How does a small helical protein grip a surface that mixes aromatic rings, exposed backbone and charges of both signs? Nonpolar groups gain from being covered, while polar groups give up water at a cost that a partner must repay. Here that problem was posed by a chromo domain-containing protein from Hirsutella rhossiliensis and a 91-residue minibinder.

The target sequence was: MQGEKLWAIEAILDSKRTKQKGFQYHILWRGFDLEQATWEPLQNVVNAHIAIRDFEKHSKNKPRPTKQEVQNARLQAQQDVEESEAME

The starting binder was: MSEAQELLEEAERLFDEMVKNPDPNDEKAFNRFVRTLKKIFYLIGLNLRQLKEEIPEMRELFRKGDYVEEFSKILEELKALVEEYDREMAQ

Computed backbone of the complex, before any changes:
């Protein structure tokens, strides 16, 4: 089935931590090619538990988020959810 | 019943209420529906950024009274994703 709404993660391909953007995952979106994968901040995918578990299983030498990074990402994502009450 | 399934059922109830009692000026009803969708996206790890980018179009459809098909599609897609998420988390 061709998915035009790309809400789901197909796989996490990589992870990195940079001074500019902090912790990020490289995300392959369901229905897209590898060329269209994006680097996403943790807050956009913090609860993608299945994809994260699979990535950590395959990629033992890649960075994992710290507990503080996860906590901060959850707070940021929850702010994004609550912004719906201030709809434009 | 899982938390994701409870949220999906809440979104479905909000949708049903909007359809049965149409008021295109009821921004509060629209906001409750979208907030529930955001909660689902957050909870099961979907692309919250993309949902947020689509909200202006969804709001315009709601204001025109022309939203039933699109919001129904969203809920059907979410139902499939919630069921998939629940199966994977059970194993």
């Amino acid at each position: 089935m061709q998915g035009e709404k790309l809400w789901a993660i197909e796989a996490i391909l990589d992870s990195k931590r940079t001074k500019q953007k902090g912790f990020q995952y490289h995300i392959l979106w369901r229905g897209f090619d590898l060329e269209q994968a994006t680097w996403e901040p943790l807050q956009n995918v913090v609860n993608a538990h299945i994809a994260i578990r699979d990535f950590e299983k395959h990629s033992k030498n890649k960075p994992r988020p710290t507990k503080q990074e996860v906590q901060n990402a959850r707070l940021q994502a929850q702010q994004d959810v609550e912004e719906s009450e201030a709809m434009e | 019943m899982s938390e994701a399934q409870e949220l999906l059922e809440e979104a479905e109830r909000l949708f049903d209420e909007m359809v049965k009692n149409p008021d295109p000026n009821d921004e509060k009803a629209f906001n409750r529906f979208v907030r529930t969708l955001k909660k689902i996206f957050y909870l099961i790890g979907l692309n919250l950024r993309q949902l947020k980018e689509e909200i202006p179009e969804m709001r315009e459809l709601f204001r025109k009274g022309d939203y039933v098909e699109e919001f129904s599609k969203i809920l059907e897609e979410l139902k499939a994703l919630v069921e998939e998420y629940d199966r994977e988390m059970a194993q």

Nothing was measured: the structures were modelled, and each shift in binding reflects a computed assessment of that variant's interface.

At the start, the binder's second, third and fourth helices and one loop gathered around target W7. Its second helix also reached a target helix carrying D80, V81 and E85. Each trial altered the baseline, meaning the best design up to that point.

Trial 1 changed L to R at position 78. For this variant, the interface was predicted to bind far worse, and the baseline stayed. Binder L78, in the fourth helix, had packed against target W7; with arginine, the model could not place the binder reliably. A long, charged side chain probably fitted poorly where a compact hydrocarbon had met the ring.

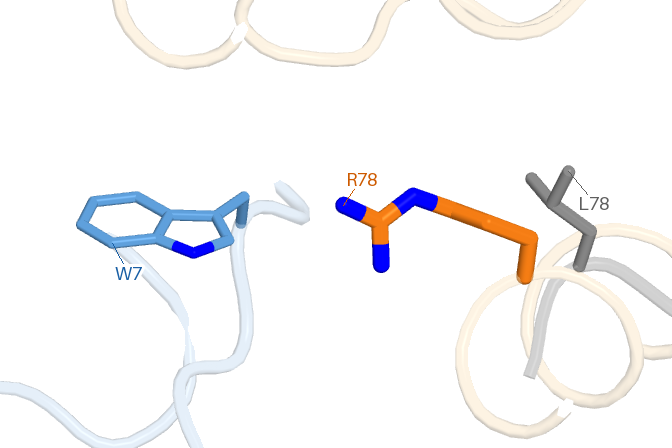
L to R at position 78 is shown beside target W7, with the old side chain gray, the new one orange and target residues blue. Each close-up shows one of several predicted models, with close polar atoms joined by dashes; some don't hold up in repeat predictions, and the text doesn't count them.

Trial 2 changed E to K at position 77. The complex was predicted to be more stable, and this variant became the baseline. Both side chains lay against target W7 from the fourth helix, and the gain came despite the loss of a salt bridge between binder E54 and target K5. The contacts did not explain it, although shedding a negative charge near a largely acidic target may have helped.

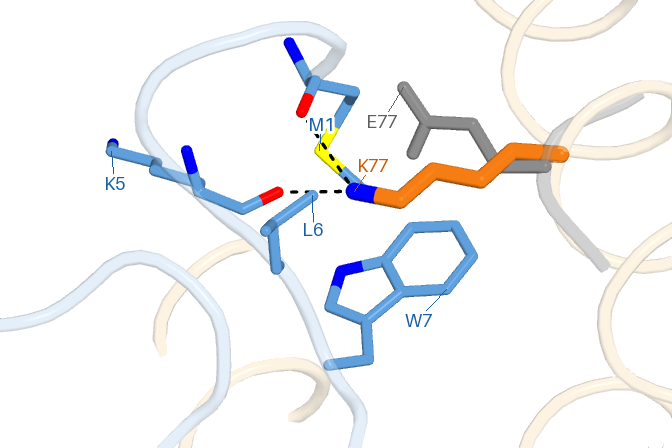
E to K at position 77 is shown with target M1, K5, L6 and W7.

Trial 3 changed K to I at position 77. The binder's predicted hold was essentially unchanged, so K77 stayed. Isoleucine also rested on target W7, while binder E54 and E70 formed salt bridges with target K5. Since a neutral residue served about as well as lysine, the earlier gain plausibly owed more to removing glutamate than to adding positive charge.

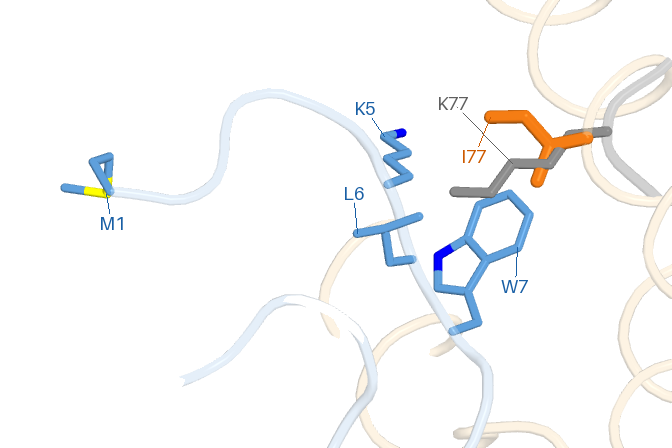
K to I at position 77 is shown with target M1, K5, L6 and W7.

Trial 4 combined K to R at position 38, L to G at position 46 and P to A at position 56. Predicted binding declined steeply, and none was kept. In the baseline, binder K38 met target V81, loop residue L46 covered target W7 and A8, and P56 grazed target E88. The variant had no dependable bound structure. Removing the leucine side chain was a plausible cause, but the changes could not be separated.

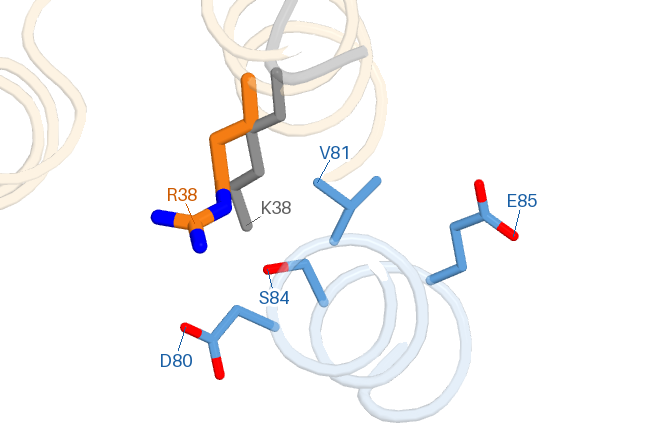
K to R at position 38 is shown with target D80, V81, S84 and E85.

Trial 5 paired F to E at position 41 with I to L at position 44, both in the second helix. The modelled binder held the target about as firmly, and the baseline stood. Like F41, binder E41 packed on target W7, and it added a hydrogen bond to it. Binder L44 lost isoleucine's faint contact with target N47, and binder I74 left W7. New polar contacts, including binder K38 with target S84, may have offset the reduced packing.

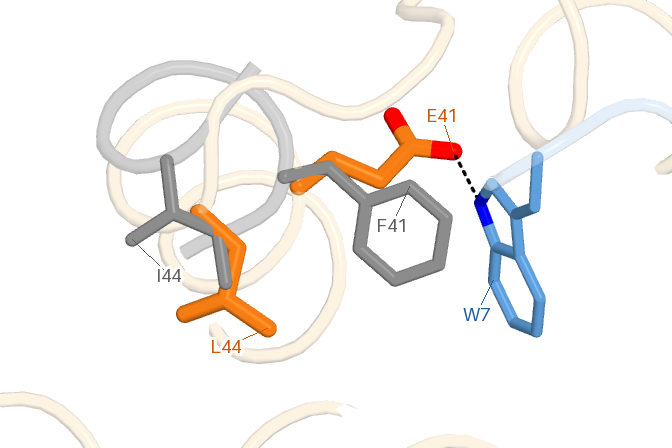
F to E at position 41 and I to L at position 44 are shown with target W7.

Trial 6 changed L to D at position 46. The interface was predicted to bind much worse, and leucine was retained. Aspartate still touched target W7 and hydrogen-bonded to the backbone of target A8. However, binder N47 lost its packing and its backbone hydrogen bond with W7, and binder L78 lost the ring too. A short, charged residue in this loop apparently unsettled its neighbours.

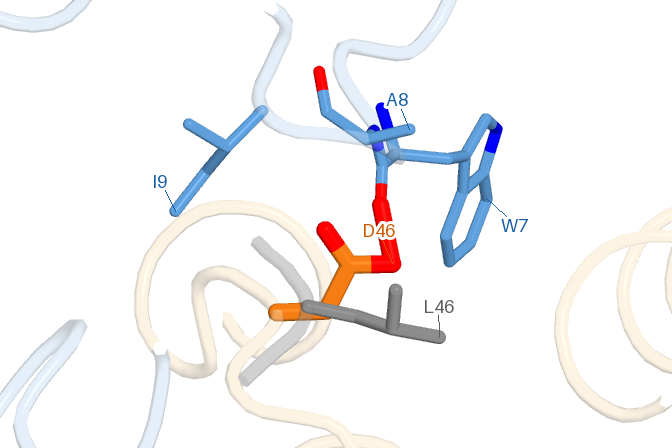
L to D at position 46 is shown with target W7, A8 and I9.

Trial 7 changed L to K at position 46. The complex was expected to be far less stable, so the baseline remained. Lysine preserved the packing on target W7 and A8, but brought its positive charge close to target R30. Repulsion may have contributed, though the poor showing of both charges suggested a broader need for a nonpolar side chain here.

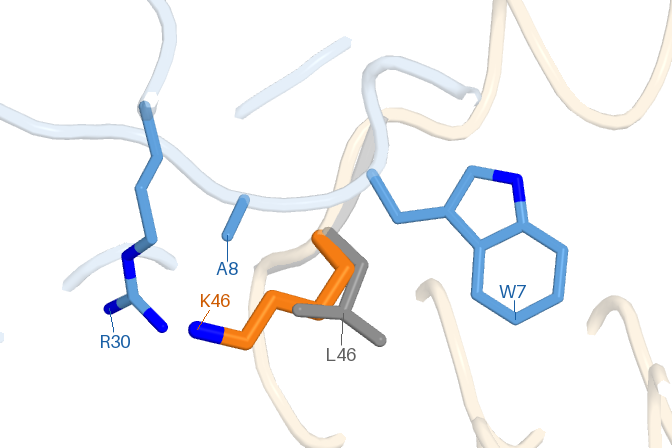
L to K at position 46 is shown with target W7, A8 and R30.

Trial 8 combined L to I at position 43, L to K at position 46 and P to L at position 56. The predicted hold was much weaker, and all were dropped. Binder L43 and P56 had only brushed target N47 and E88, respectively, whereas L46 sat against target W7 and A8. No trustworthy binding arrangement emerged. K46 had been very damaging alone, so this trial said little about its companions.

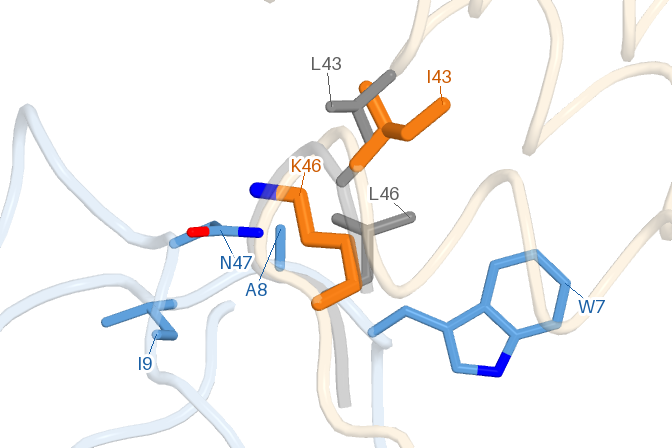
L to K at position 46 and L to I at position 43 are shown with target W7, A8, I9 and N47.

Trial 9 combined R to H at position 35, K to E at position 52 and Y to K at position 85. Computed binding declined, and the baseline was kept. Binder H35 still packed on target V81 and E85, but a hydrogen bond replaced arginine's salt bridge to E85. Binder E52 lost lysine's light contact with target D80, while binder K85 reached the backbone of target N47. Giving up positive charges facing an acidic helix may have outweighed that new hydrogen bond.

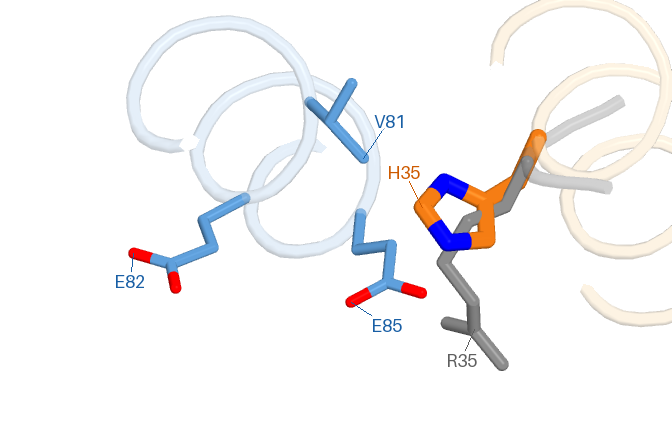
R to H at position 35 is shown with target V81, E82 and E85.

Trial 10 changed Q to M at position 50, in the third helix. The binder was predicted to hold the target about as firmly, and Q50 stayed. Glutamine had packed on target W7, and methionine reached target W29 and F32 as well. Its flexible, nonpolar chain suited aromatic neighbours in principle, yet the wider contact brought no evident benefit.

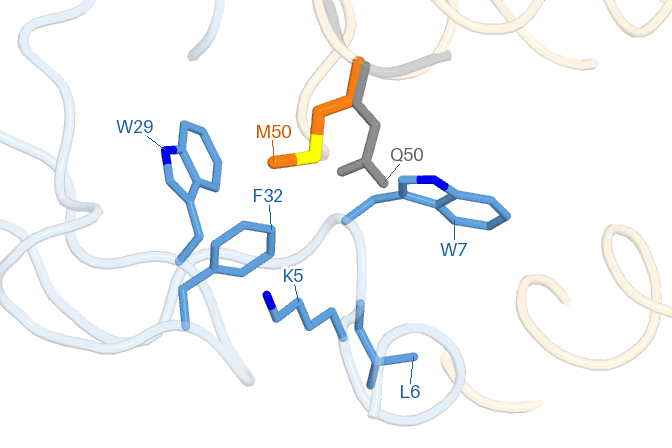
Q to M at position 50 is shown with target K5, L6, W7, W29 and F32.

Trial 11 changed L to E at position 81. The modelled interface bound worse, and the change was discarded. Binder L81 had packed on target W7 from the fourth helix, whereas glutamate only skimmed target W7, A8 and R30. The salt bridge from binder E84 to R30 also disappeared. The new acid seemingly gave up nonpolar cover without gaining a firm charged partner.

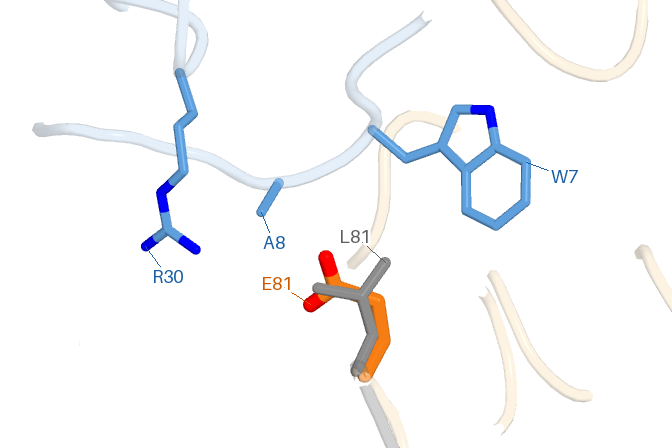
L to E at position 81 is shown with target W7, A8 and R30.

Trial 12 paired Y to H at position 42 with E to Y at position 76. The complex was predicted to be less stable, and neither was kept. Binder Y42 had spanned target V46, N47, A77 and Q78. Histidine kept the backbone hydrogen bond to N47 and added another bond to it, but packed only on A77. Binder position 76 had no lasting contact either way, making the smaller ring the likelier, though unproven, cause.

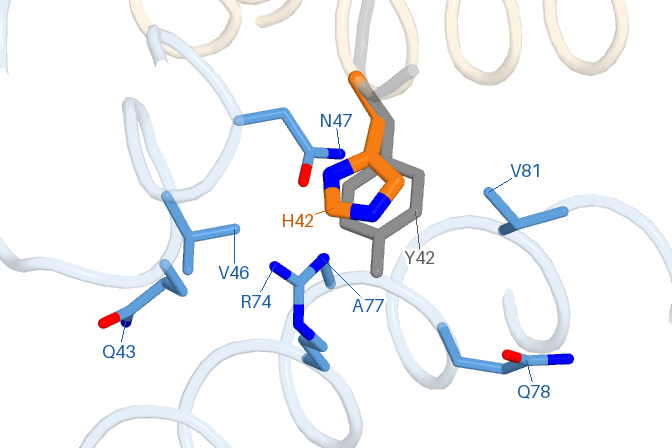
Y to H at position 42 is shown with target Q43, V46, N47, R74, A77, Q78 and V81.

Trial 13 combined K to P at position 38, F to N at position 41 and Y to K at position 42. The computed hold was far weaker, leaving the baseline in place. These residues had met target V81, W7 and the patch around N47, respectively, and the variant could not be positioned with confidence. Losing two aromatic rings while putting proline into the second helix could have harmed both packing and fold.

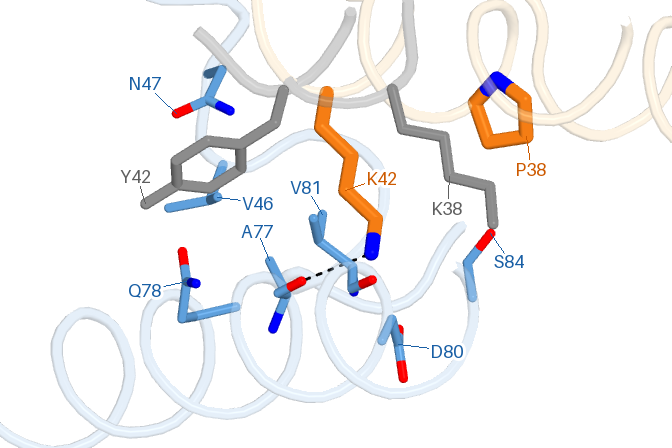
Y to K at position 42 and K to P at position 38 are shown with target V46, N47, A77, Q78, D80, V81 and S84.

Trial 14 paired F to A at position 41 with Y to L at position 85. Predicted binding fell sharply, and both were set aside. Alanine no longer reached target W7, and binder K77 also left the ring as binder L51 and E54 moved against it. Binder position 85 merely traded a glancing contact with target H49 for one with I50. Since glutamate had been tolerated at position 41, reach may have mattered more than aromaticity, though neither change there was tested alone.

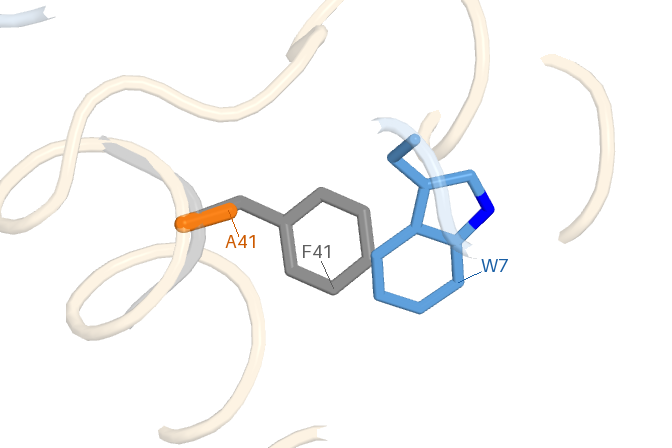
F to A at position 41 is shown with target W7.

Trial 15 changed K to T at position 52, in the third helix. The binder was predicted to hold the target less firmly, so lysine stayed. K52 had lightly touched target D80, while threonine made no persistent contact. A new salt bridge from binder R35 to target E88 did not compensate. As trial 9 had also hinted, a long, positive side chain near D80 probably helped even without close packing.

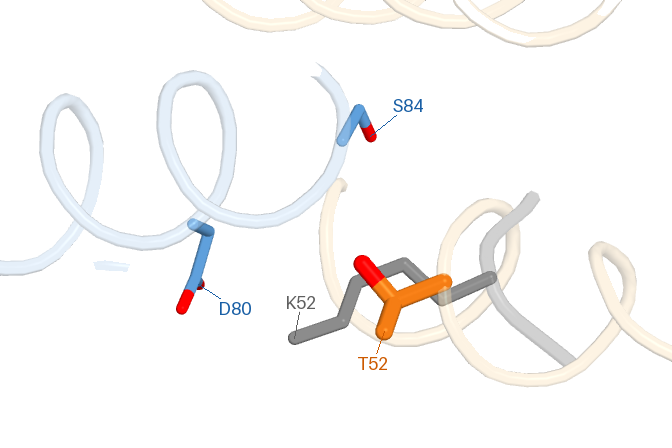
K to T at position 52 is shown with target D80 and S84.

Trial 16 paired I to M at position 44 with F to Y at position 62. The interface was predicted to bind better, and both changes entered the baseline. Binder M44 grazed target N47 just as isoleucine had, and position 62, in the third helix, stayed clear of the target. The contacts offered no explanation; an adjustment within the binder was possible, but neither change could be credited alone.

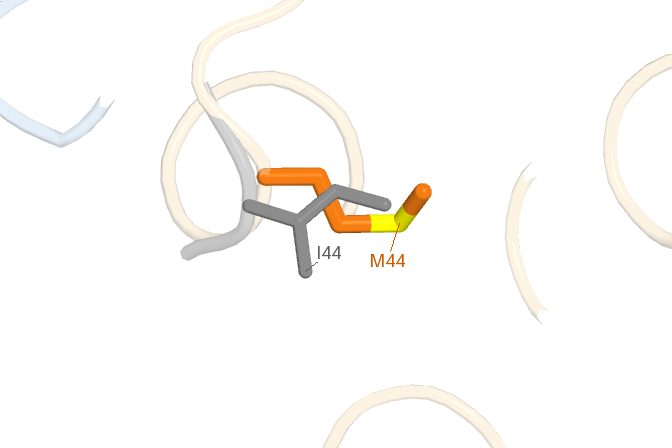
I to M at position 44 is shown, with no target residue close enough to be drawn.

Trial 17 combined F to M at position 41, L to G at position 43 and G to Q at position 45. The complex was expected to be much less stable, and none was carried forward. Binder F41 had lain against target W7, L43 near target N47, and G45 near target I9, N47 and A48. The model found no convincing placement. Glycine may have loosened the helix, or glutamine crowded the loop.

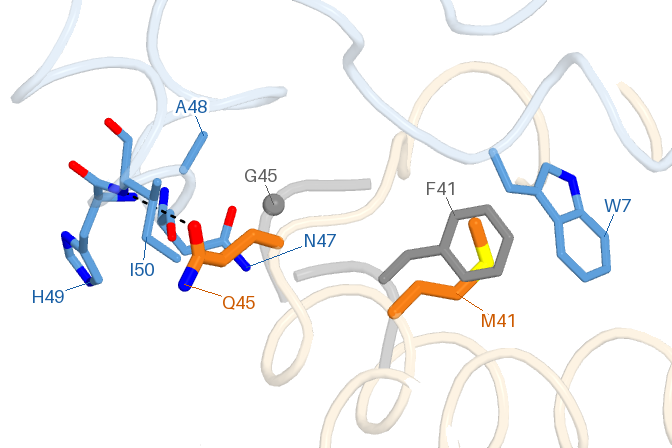
G to Q at position 45 and F to M at position 41 are shown with target W7, N47, A48, H49 and I50.

Trial 18 paired R to W at position 35 with R to Q at position 49. The predicted hold was weaker, and both arginines remained. Binder R35 had packed on target V81; tryptophan added contact with target E85 and a hydrogen bond to the V81 backbone. Binder Q49, however, lost arginine's packing and salt bridge with target E40 and only brushed target N44. That lost charge pair was a plausible cause, though it was not isolated.

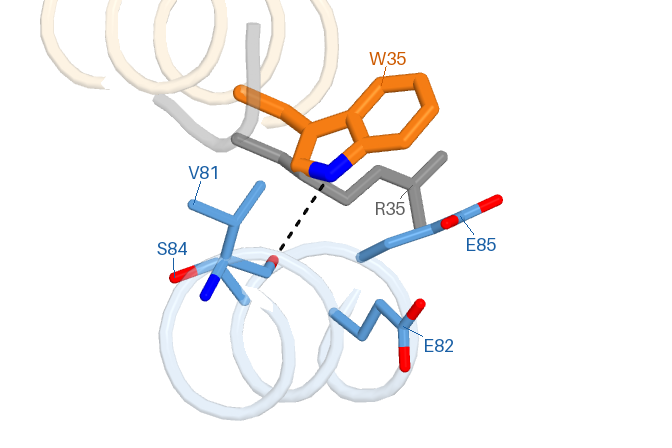
R to W at position 35 is shown with target V81, E82, S84 and E85.

Trial 19 combined D to E at position 16, G to A at position 45 and A to E at position 80. Predicted binding improved, and all three joined the baseline. Binder A45 packed on target A48, which glycine had only skimmed, while binder E80 lightly touched target K5 and E16 made no steady contact. Binder Y42 shifted its packing from target V46 and N47 toward Q43 and hydrogen-bonded to target D80, which also gained a salt bridge with binder K38. The added methyl group may have seated the loop better, but the credit belonged to the set.

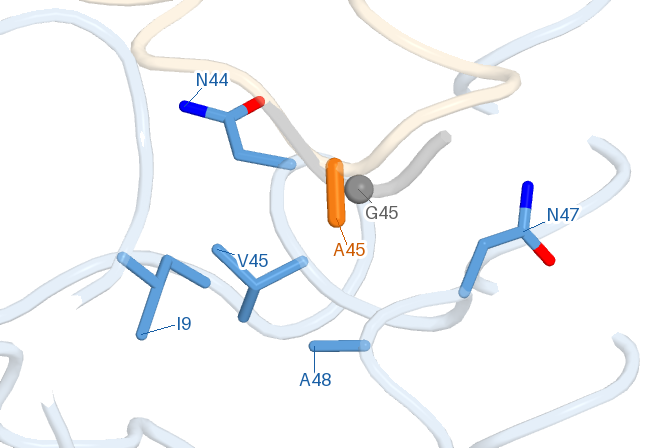
G to A at position 45 is shown with target I9, N44, V45, N47 and A48.

The best design overall came from trial 19 and carried E16, M44, A45, Y62, K77 and E80. Its interface was modelled with confidence and was predicted to bind far better than the start.

Its sequence was: MSEAQELLEEAERLFEEMVKNPDPNDEKAFNRFVRTLKKIFYLMALNLRQLKEEIPEMRELYRKGDYVEEFSKILEKLKELVEEYDREMAQ

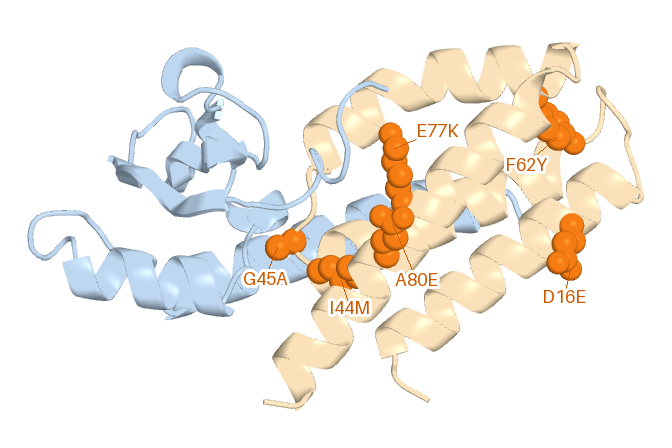
The whole final complex is shown with the target pale blue, the binder pale orange and side chains that differ from the start as orange spheres.

The predictions favored, above all, a close-fitting cover for target W7. Binder L46, L78 and L81 supplied nonpolar packing, and each charged replacement tested alone was predicted to weaken binding. Binder N47 added a backbone hydrogen bond to W7. Position 41 appeared to need enough length to reach the ring, and position 77 did better with lysine or isoleucine than with glutamate. Extra aromatic contact from position 50 earned nothing evident.

Around that centre, the predictions favored a broad ring at binder position 42, a small residue at 45, and positive side chains facing the target's acids: K52 and K38 toward target D80, R49 toward E40, and R35 toward E85. Of these, only K52 was tested alone. The models argued against putting charges in place of the leucines around W7, against stripping those outer positive charges and, more tentatively, against proline or glycine within the second helix.